# Shaping a minibinder against a bacterial response regulatory domain

The starting design was a 65-residue minibinder with three helices, and the modelling found no dependable way for it to sit on its target, a bacterial response regulatory domain-containing protein.

Target: MSDNLQVLLLDDEPIVGRRLKPALAKIGCEVEVFEDPEAALARMAQKEFDVVVTDIRMDQIDGMQVLEFVRDRWPRSKVIMITGYAMMSLAREAMEKGAFDFIAKPFKPDDLRRVIAKAAKALGSSLDFEAVEMEKANG

Starting design: MTVEELIRALENPKSPEEGRRLFKMAFRRLLRDFRETGADSPEGRERFDRQLIRLLAVNRRVRQQ

Predicted structure:
């Protein structure tokens, strides 16, 4: 039985998932990590996630296609895009197509935790985010 | 072409480039069909999920060749 925020994290760099999964678990997220967008799509056909975090640029199936899939199949899911600084025009396009938010690389795990806290609030989750607010960036 | 016809064509592409093109066409068509006729019923969602899983499985097999 899951009271935790269900998060899918899709990024083709393995270190990203390995670093971010434990960071999100600290605030009560139940995270499934994928490096292959085809595997992630197959999983999402079987399970609705509360939050989908995806890198915007990937080969063959990119984050924009993942966004379209989630918006059509799971309209309640919140999609957060991760983008490199050279890709900010794509971030704007993603927002126009219904992404919940985006995060520019490079970012700290706290930056992602803050955006996920915003998504959880929009979903009505009771996830404990007190530490997240106190740790927001001072820059 | 229908999603099913595109998936069948993807099973035996003439080249890797044709395989990539067919996959993108099939994925786009699948999303369009779902948006237009399947999104609001359990039967439509099940069909969409089944077709998507099949499309992804076929594409993975072809790419691994």
């Amino acid at each position: 039985m899951s009271d935790n925020l269900q998060v899918l994290l899709l990024d083709d760099e393995p270190i990203v998932g390995r670093r971010l999964k434990p960071a999100l678990a600290k605030i009560g997220c139940e995270v499934e990590v994928f490096e292959d967008p085809e595997a992630a799509l197959a999983r999402m056909a079987q399970k609705e996630f509360d939050v989908v975090v995806t890198d915007i640029r990937m080969d063959q199936i990119d984050g924009m296609q993942v966004l379209e899939f989630v918006r059509d199949r799971w309209p309640r899911s919140k999609v957060i895009m991760i983008t490199g600084y050279a890709m900010m025009s794509l971030a704007r396009e993603a927002m126009e197509k219904g992404a919940f938010d985006f995060i520019a690389k490079p970012f700290k795990p706290d930056d992602l935790r803050r955006v996920i806290a915003k998504a959880a609030k929009a979903l009505g989750s009771s996830l404990d985010f007190e530490a997240v607010e106190m740790e927001k960036a001072n820059g | 072409m229908t999603v099913e016809e595109l998936i069948r064509a993807l099973e035996n592409p003439k080249s890797p480039e044709e395989g990539r093109r067919l996959f993108k066409m099939a994925f786009r068509r699948l999303l369009r069909d779902f948006r237009e006729t399947g999104a609001d019923s359990p039967e439509g969602r099940e069909r969409f999920d089944r077709q998507l899983i099949r499309l992804l499985a076929v594409n993975r097999r072809v790419r691994q060749q």

All structures and binding outcomes here were computed, and none has experimental support. Each mutant was built on the running best and compared with it, and its replacements were kept only if it took the lead. Replacements always refer to the binder.

## L31W and I53V

Predicted affinity fell after L31W and I53V. These put a bulky ring on helix 2 and a smaller side chain on helix 3. Neither this mutant nor the start docked convincingly, so contacts cannot explain the drop.

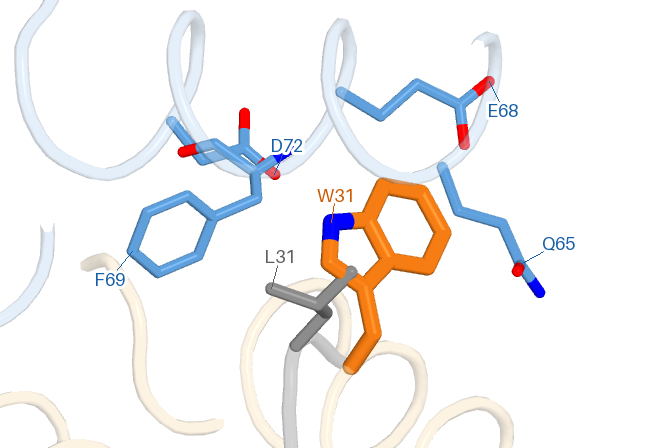
L31W near the target's Gln65, Glu68, Phe69 and Asp72, with the old side chain gray, the new one orange and target residues blue. Throughout, dashed lines are the polar contacts of just the one model drawn; only those that persist from model to model count as bonds in the text.

## L52M

Making L52M sent predicted binding sharply up. The binder now settled into a defined pose, with Met52 on helix 3 lying against the target's Phe69. Methionine is longer and more flexible than leucine, which may let it fit that aromatic ring better. This became the running best.

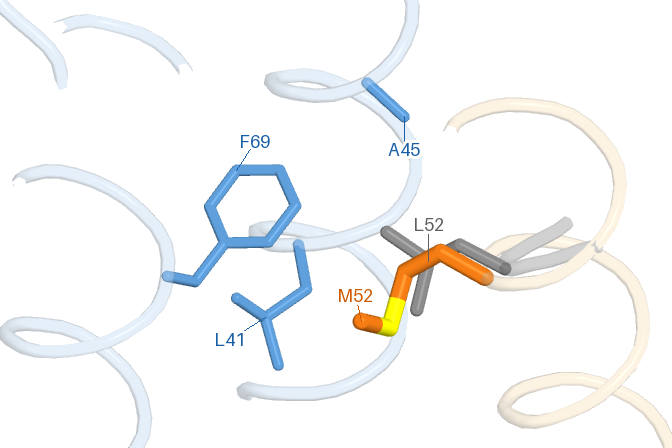
L52M with the target's Leu41, Ala45 and Phe69.

## F48D

Given F48D, the binder was expected to bind far worse. Phe48 on helix 3 had rested against the target's Phe69 and Arg73, and with aspartate the pose was lost. A charge is probably costly beside Phe69, even with an arginine nearby.

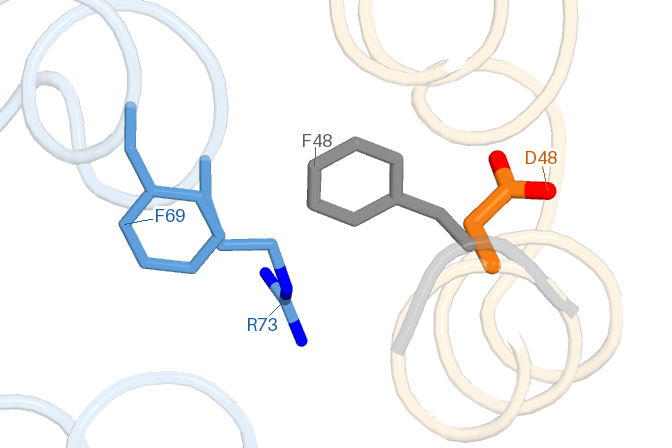
F48D with the target's Phe69 and Arg73.

## F27Y, I53M and R63H

Against the running best, the F27Y, I53M and R63H mutant had a much looser predicted hold. Phe27 had touched the target's Gln65, Ile53 its Ala45 and Gln46, and Arg63 had formed salt bridges with its Asp36 and Glu38. No reliable pose remained. Mostly neutral histidine would poorly replace that charge, though any of the replacements could be responsible.

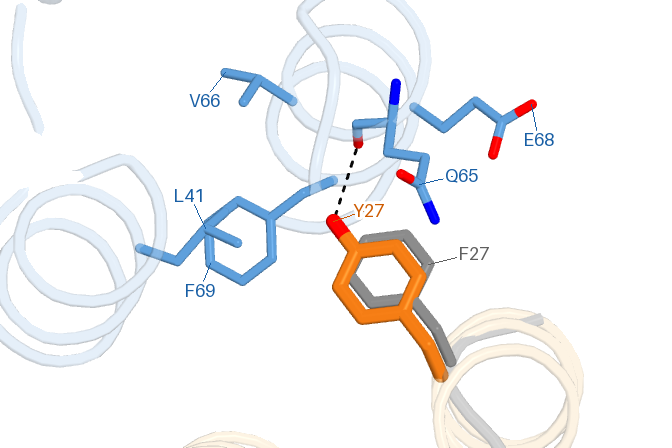
F27Y with the target's Leu41, Gln65, Val66, Glu68 and Phe69.

## R35E and R63F

With R35E and R63F, the binder appeared in the model to bind much less tightly. Arg35 on helix 2 had paired with the target's Asp72, where glutamate should be repelled, and phenylalanine could not reproduce Arg63's salt bridges. Either change might explain why the docking became uncertain.

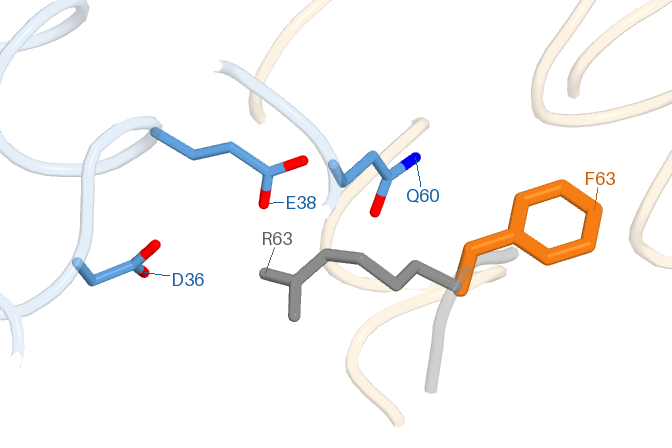
R63F with the target's Asp36, Glu38 and Gln60.

## R45Q and R63F

R45Q with R63F was computed to be strongly unfavorable. Arg45 on helix 3 had pressed against the target's Arg73, so glutamine removed a likely repulsion, yet the pose vanished. Losing Arg63's charge pairing is a plausible cause, but neither replacement was tried alone.

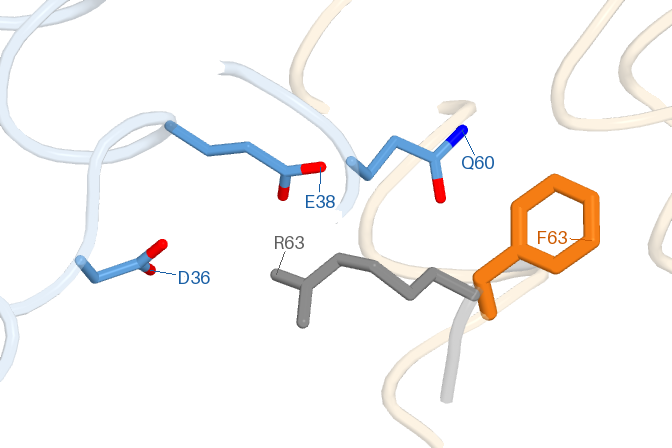
R63F beside the target's Asp36, Glu38 and Gln60.

## F34E

Predicted affinity dropped steeply after F34E. Phe34 on helix 2 had covered the target's Asp72 and Arg73, and the mutant found no stable placement. Glutamate probably sacrificed broad packing while bringing negative charge close to Asp72.

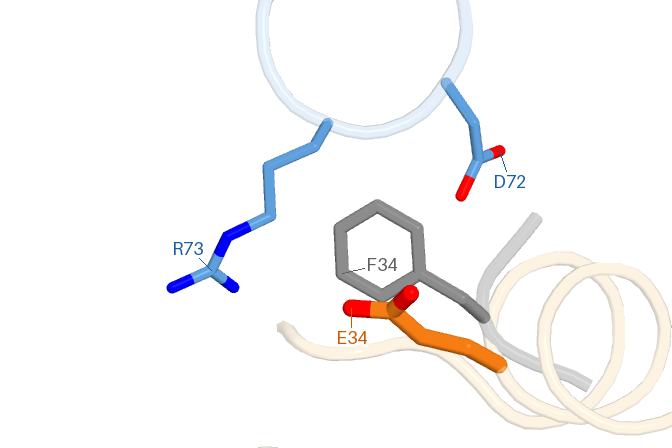
F34E with the target's Asp72 and Arg73.

## L31R and R45Q

Making L31R and R45Q sent modelled binding far down. Leu31 had lain against the target's Glu68 and Asp72, while Arg45 had touched its Arg73. Both replacements looked electrostatically sensible, but no clear pose survived. Position 31 may need nonpolar packing more than charge, although R45Q clouds that inference.

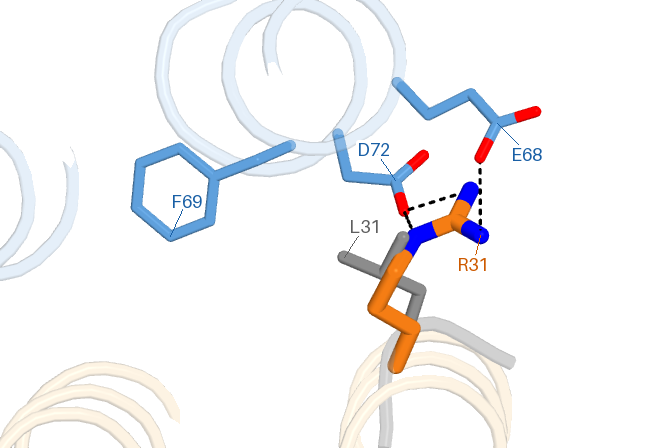
L31R with the target's Glu68, Phe69 and Asp72.

## F27Q and F48L

Given F27Q and F48L, the binder was predicted to bind much worse. It gave up the rings that had met the target's Gln65 and its Phe69 and Arg73, respectively, and no longer docked reliably. Reduced packing is a likely reason, though the blame cannot be divided.

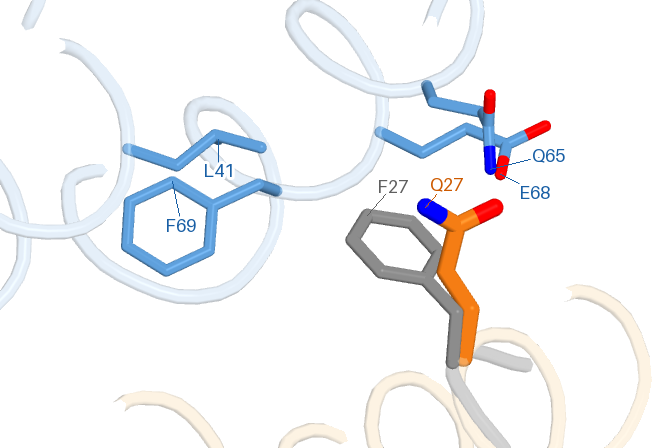
F27Q overlaid on the earlier design's pose, with the target's Leu41, Gln65, Glu68 and Phe69.

## F27L and R35L

The F27L and R35L mutant's computed hold was far looser than the running best's, and its position was unresolved. Leucine offered less surface than Phe27 toward the target's Gln65, and could not replace Arg35's salt bridge to its Asp72. Hydrophobicity alone seemed insufficient for this pair of positions.

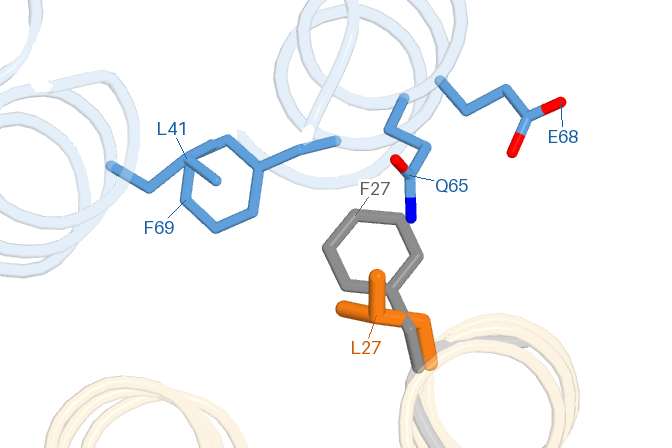
F27L overlaid on the earlier design's pose, with the target's Leu41, Gln65, Glu68 and Phe69.

## I7V, R45Q and M52L

With I7V, R45Q and M52L, modelled binding appeared much weaker. Ile7 on helix 1 had no consistent target contact, whereas Arg45 had touched the target's Arg73 and Met52 its Phe69. The pose disappeared, as might be expected on restoring the starting leucine, though the other replacements may have contributed.

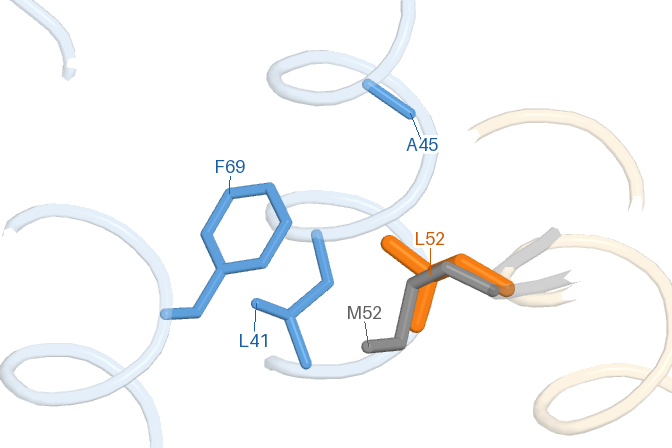
M52L with the target's Leu41, Ala45 and Phe69.

## R35D, R60E and R63K

R35D, R60E and R63K together were predicted to be highly unfavorable. Arg35 had paired with the target's Asp72, Arg60 with its Asp36, and Arg63 with its Asp36 and Glu38. Lysine kept the charge at 63, but the reversals set acid against acid, which probably explains the loss of a defined pose.

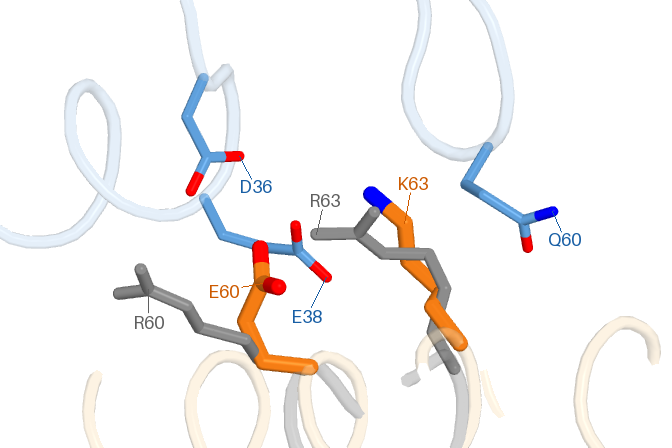
R63K and R60E overlaid on the earlier design's pose, with the target's Asp36, Glu38 and Gln60.

## R45H, I53L and Q64A

Predicted affinity improved after R45H, I53L and Q64A. His45 still touched the target's Arg73, but a hydrogen bond replaced the meeting of like charges. Leu53 kept isoleucine's contacts with the target's Ala45 and Gln46 and also reached Ala42. Position 64 made no lasting contact before or after. Less repulsion and better packing could both have helped, and all three replacements entered the running best.

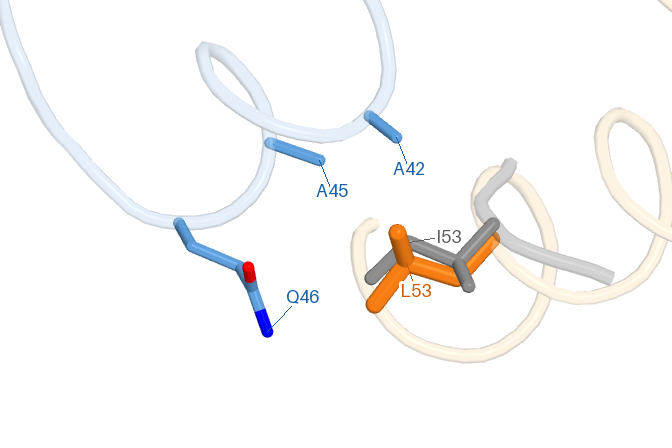
I53L with the target's Ala42, Ala45 and Gln46.

## L53F

Making L53F sent expected binding sharply down. Leu53 had fitted against the target's Ala42, Ala45 and Gln46, and with phenylalanine no credible pose emerged. Alanines let helices approach closely, so there may have been no room for a rigid ring.

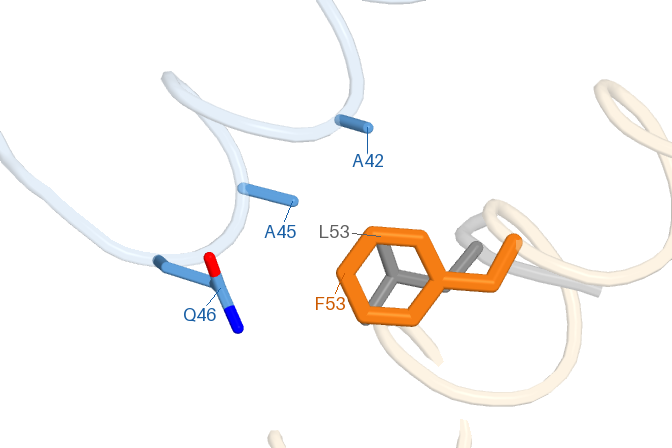
L53F with the target's Ala42, Ala45 and Gln46.

## L31M and F48V

Given L31M and F48V, the binder was predicted to bind better. Met31 kept leucine's contacts with the target's Glu68, Phe69 and Asp72. Val48 lost the ring's contact with Phe69 and only grazed Arg73. Meanwhile, the binder's Arg35 gained a salt bridge to Glu68, and its Asp49 gained packing against Arg73. The helices may have settled more comfortably, suggesting that the earlier F48D suffered from more than a missing ring. Both replacements joined the running best.

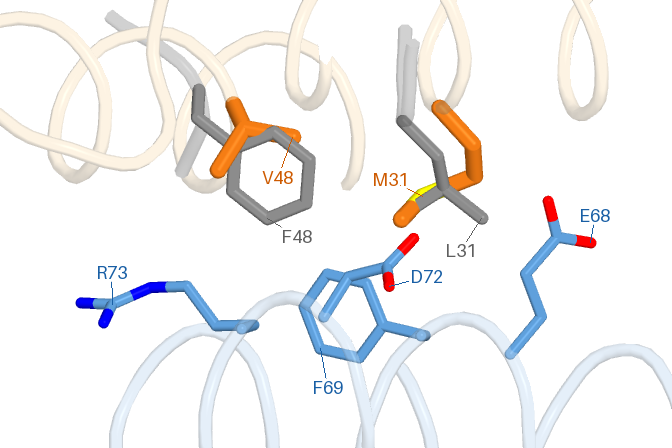
L31M and F48V with the target's Glu68, Phe69, Asp72 and Arg73.

## R28D and R60K

Judged against the running best, the R28D and R60K mutant had a far looser modelled hold and no trustworthy pose. Arg28 on helix 2 had no regular target contact, while Arg60 had by now paired with the target's Glu38. Shorter lysine might miss that partner, or Asp28 might disfavor approach to an acidic surface.

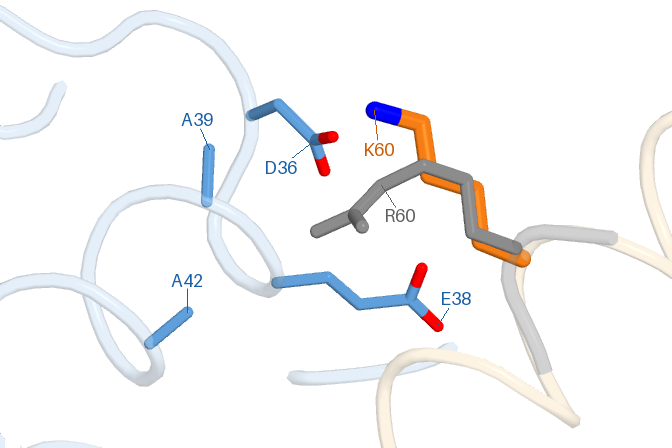
R60K with the target's Asp36, Glu38, Ala39 and Ala42.

## F23Y and D49N

With F23Y and D49N, predicted binding appeared much less tight, although the binder stayed docked. Tyr23 touched the target's Ile61, as phenylalanine had. Asn49 traded aspartate's salt bridge and packing with the target's Arg73 for hydrogen bonds to Arg73 and the Ala45 backbone. Neutral bonds may have been a poor substitute for the charge pair, though tyrosine's hydroxyl could also have cost something.

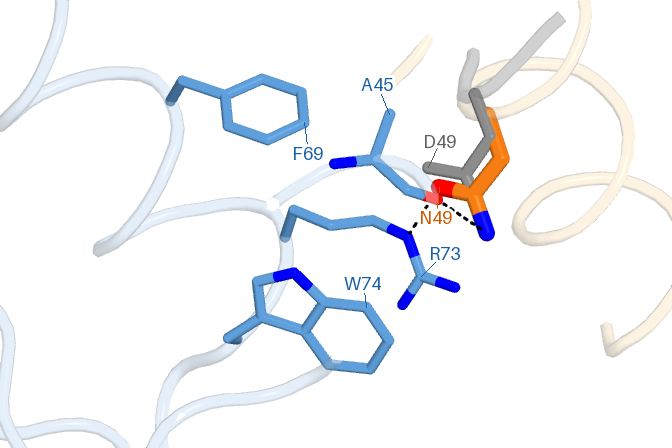
D49N with the target's Ala45, Phe69, Arg73 and Trp74.

## R32K, P42E and R60K

R32K, P42E and R60K had essentially no computed effect on binding, so the running best stood. Positions 32 and 42 remained without persistent contacts, while Lys60 lost the salt bridge and merely brushed the target's Glu38. That bridge seemed dispensable here, making R28D the likelier cause of the earlier drop with R60K.

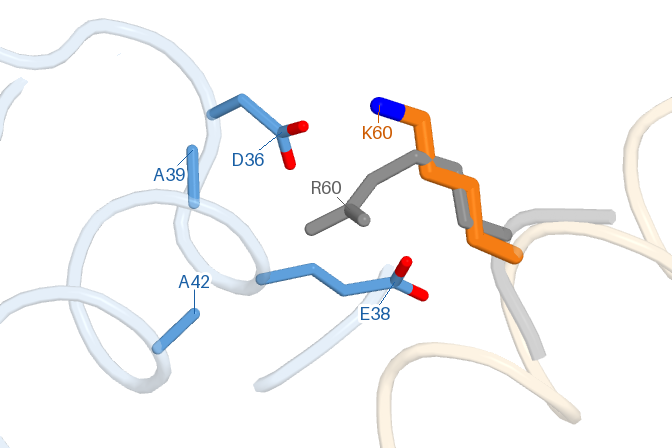
R60K beside the target's Asp36, Glu38, Ala39 and Ala42.

## What this target wants

The overall best carried L31M, R45H, F48V, L52M, I53L and Q64A. It had a confidently modelled interface and far better predicted binding than the start.

Final design: MTVEELIRALENPKSPEEGRRLFKMAFRRLMRDFRETGADSPEGHERVDRQMLRLLAVNRRVRAQ

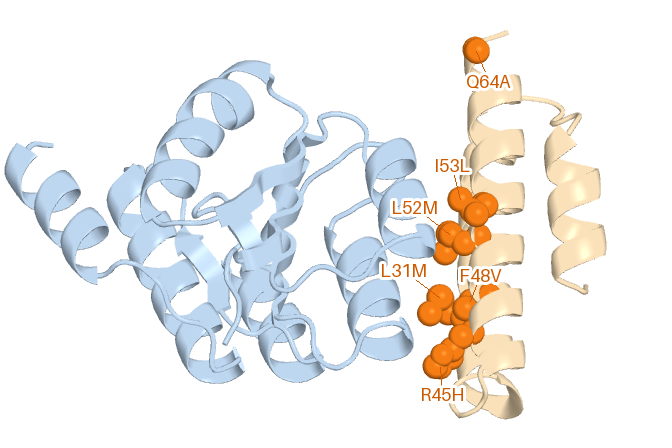
The final complex, with the target pale blue, the binder pale orange and side chains that differ from the start as orange spheres.

The predictions favor nonpolar packing from helices 2 and 3. The clearest case is Met52 against the target's Phe69, with Met31 alongside it. The binder's Leu53 and Leu56 cover the surface around the target's Ala42, while its Phe23, Phe27 and Phe34 meet the target's Ile61, Gln65 and Asp72, respectively. Position 48 can be as small as valine, at least alongside Met31.

Around that core, the predictions favor complementary polar groups: Arg35 for the target's Glu68 and Asp72, Arg63 for its Glu38, and Asp49 and His45 for its Arg73. The binder's Asn59 hydrogen bonds to the target's Glu38 and Gln60, and Arg60 appears more negotiable. Most of these preferences rest on combined replacements or contacts alone.

The predictions argue most directly against leucine at 52, phenylalanine at 53, glutamate at 34 and aspartate at 48, and more tentatively against acids at 28, 35 and 60.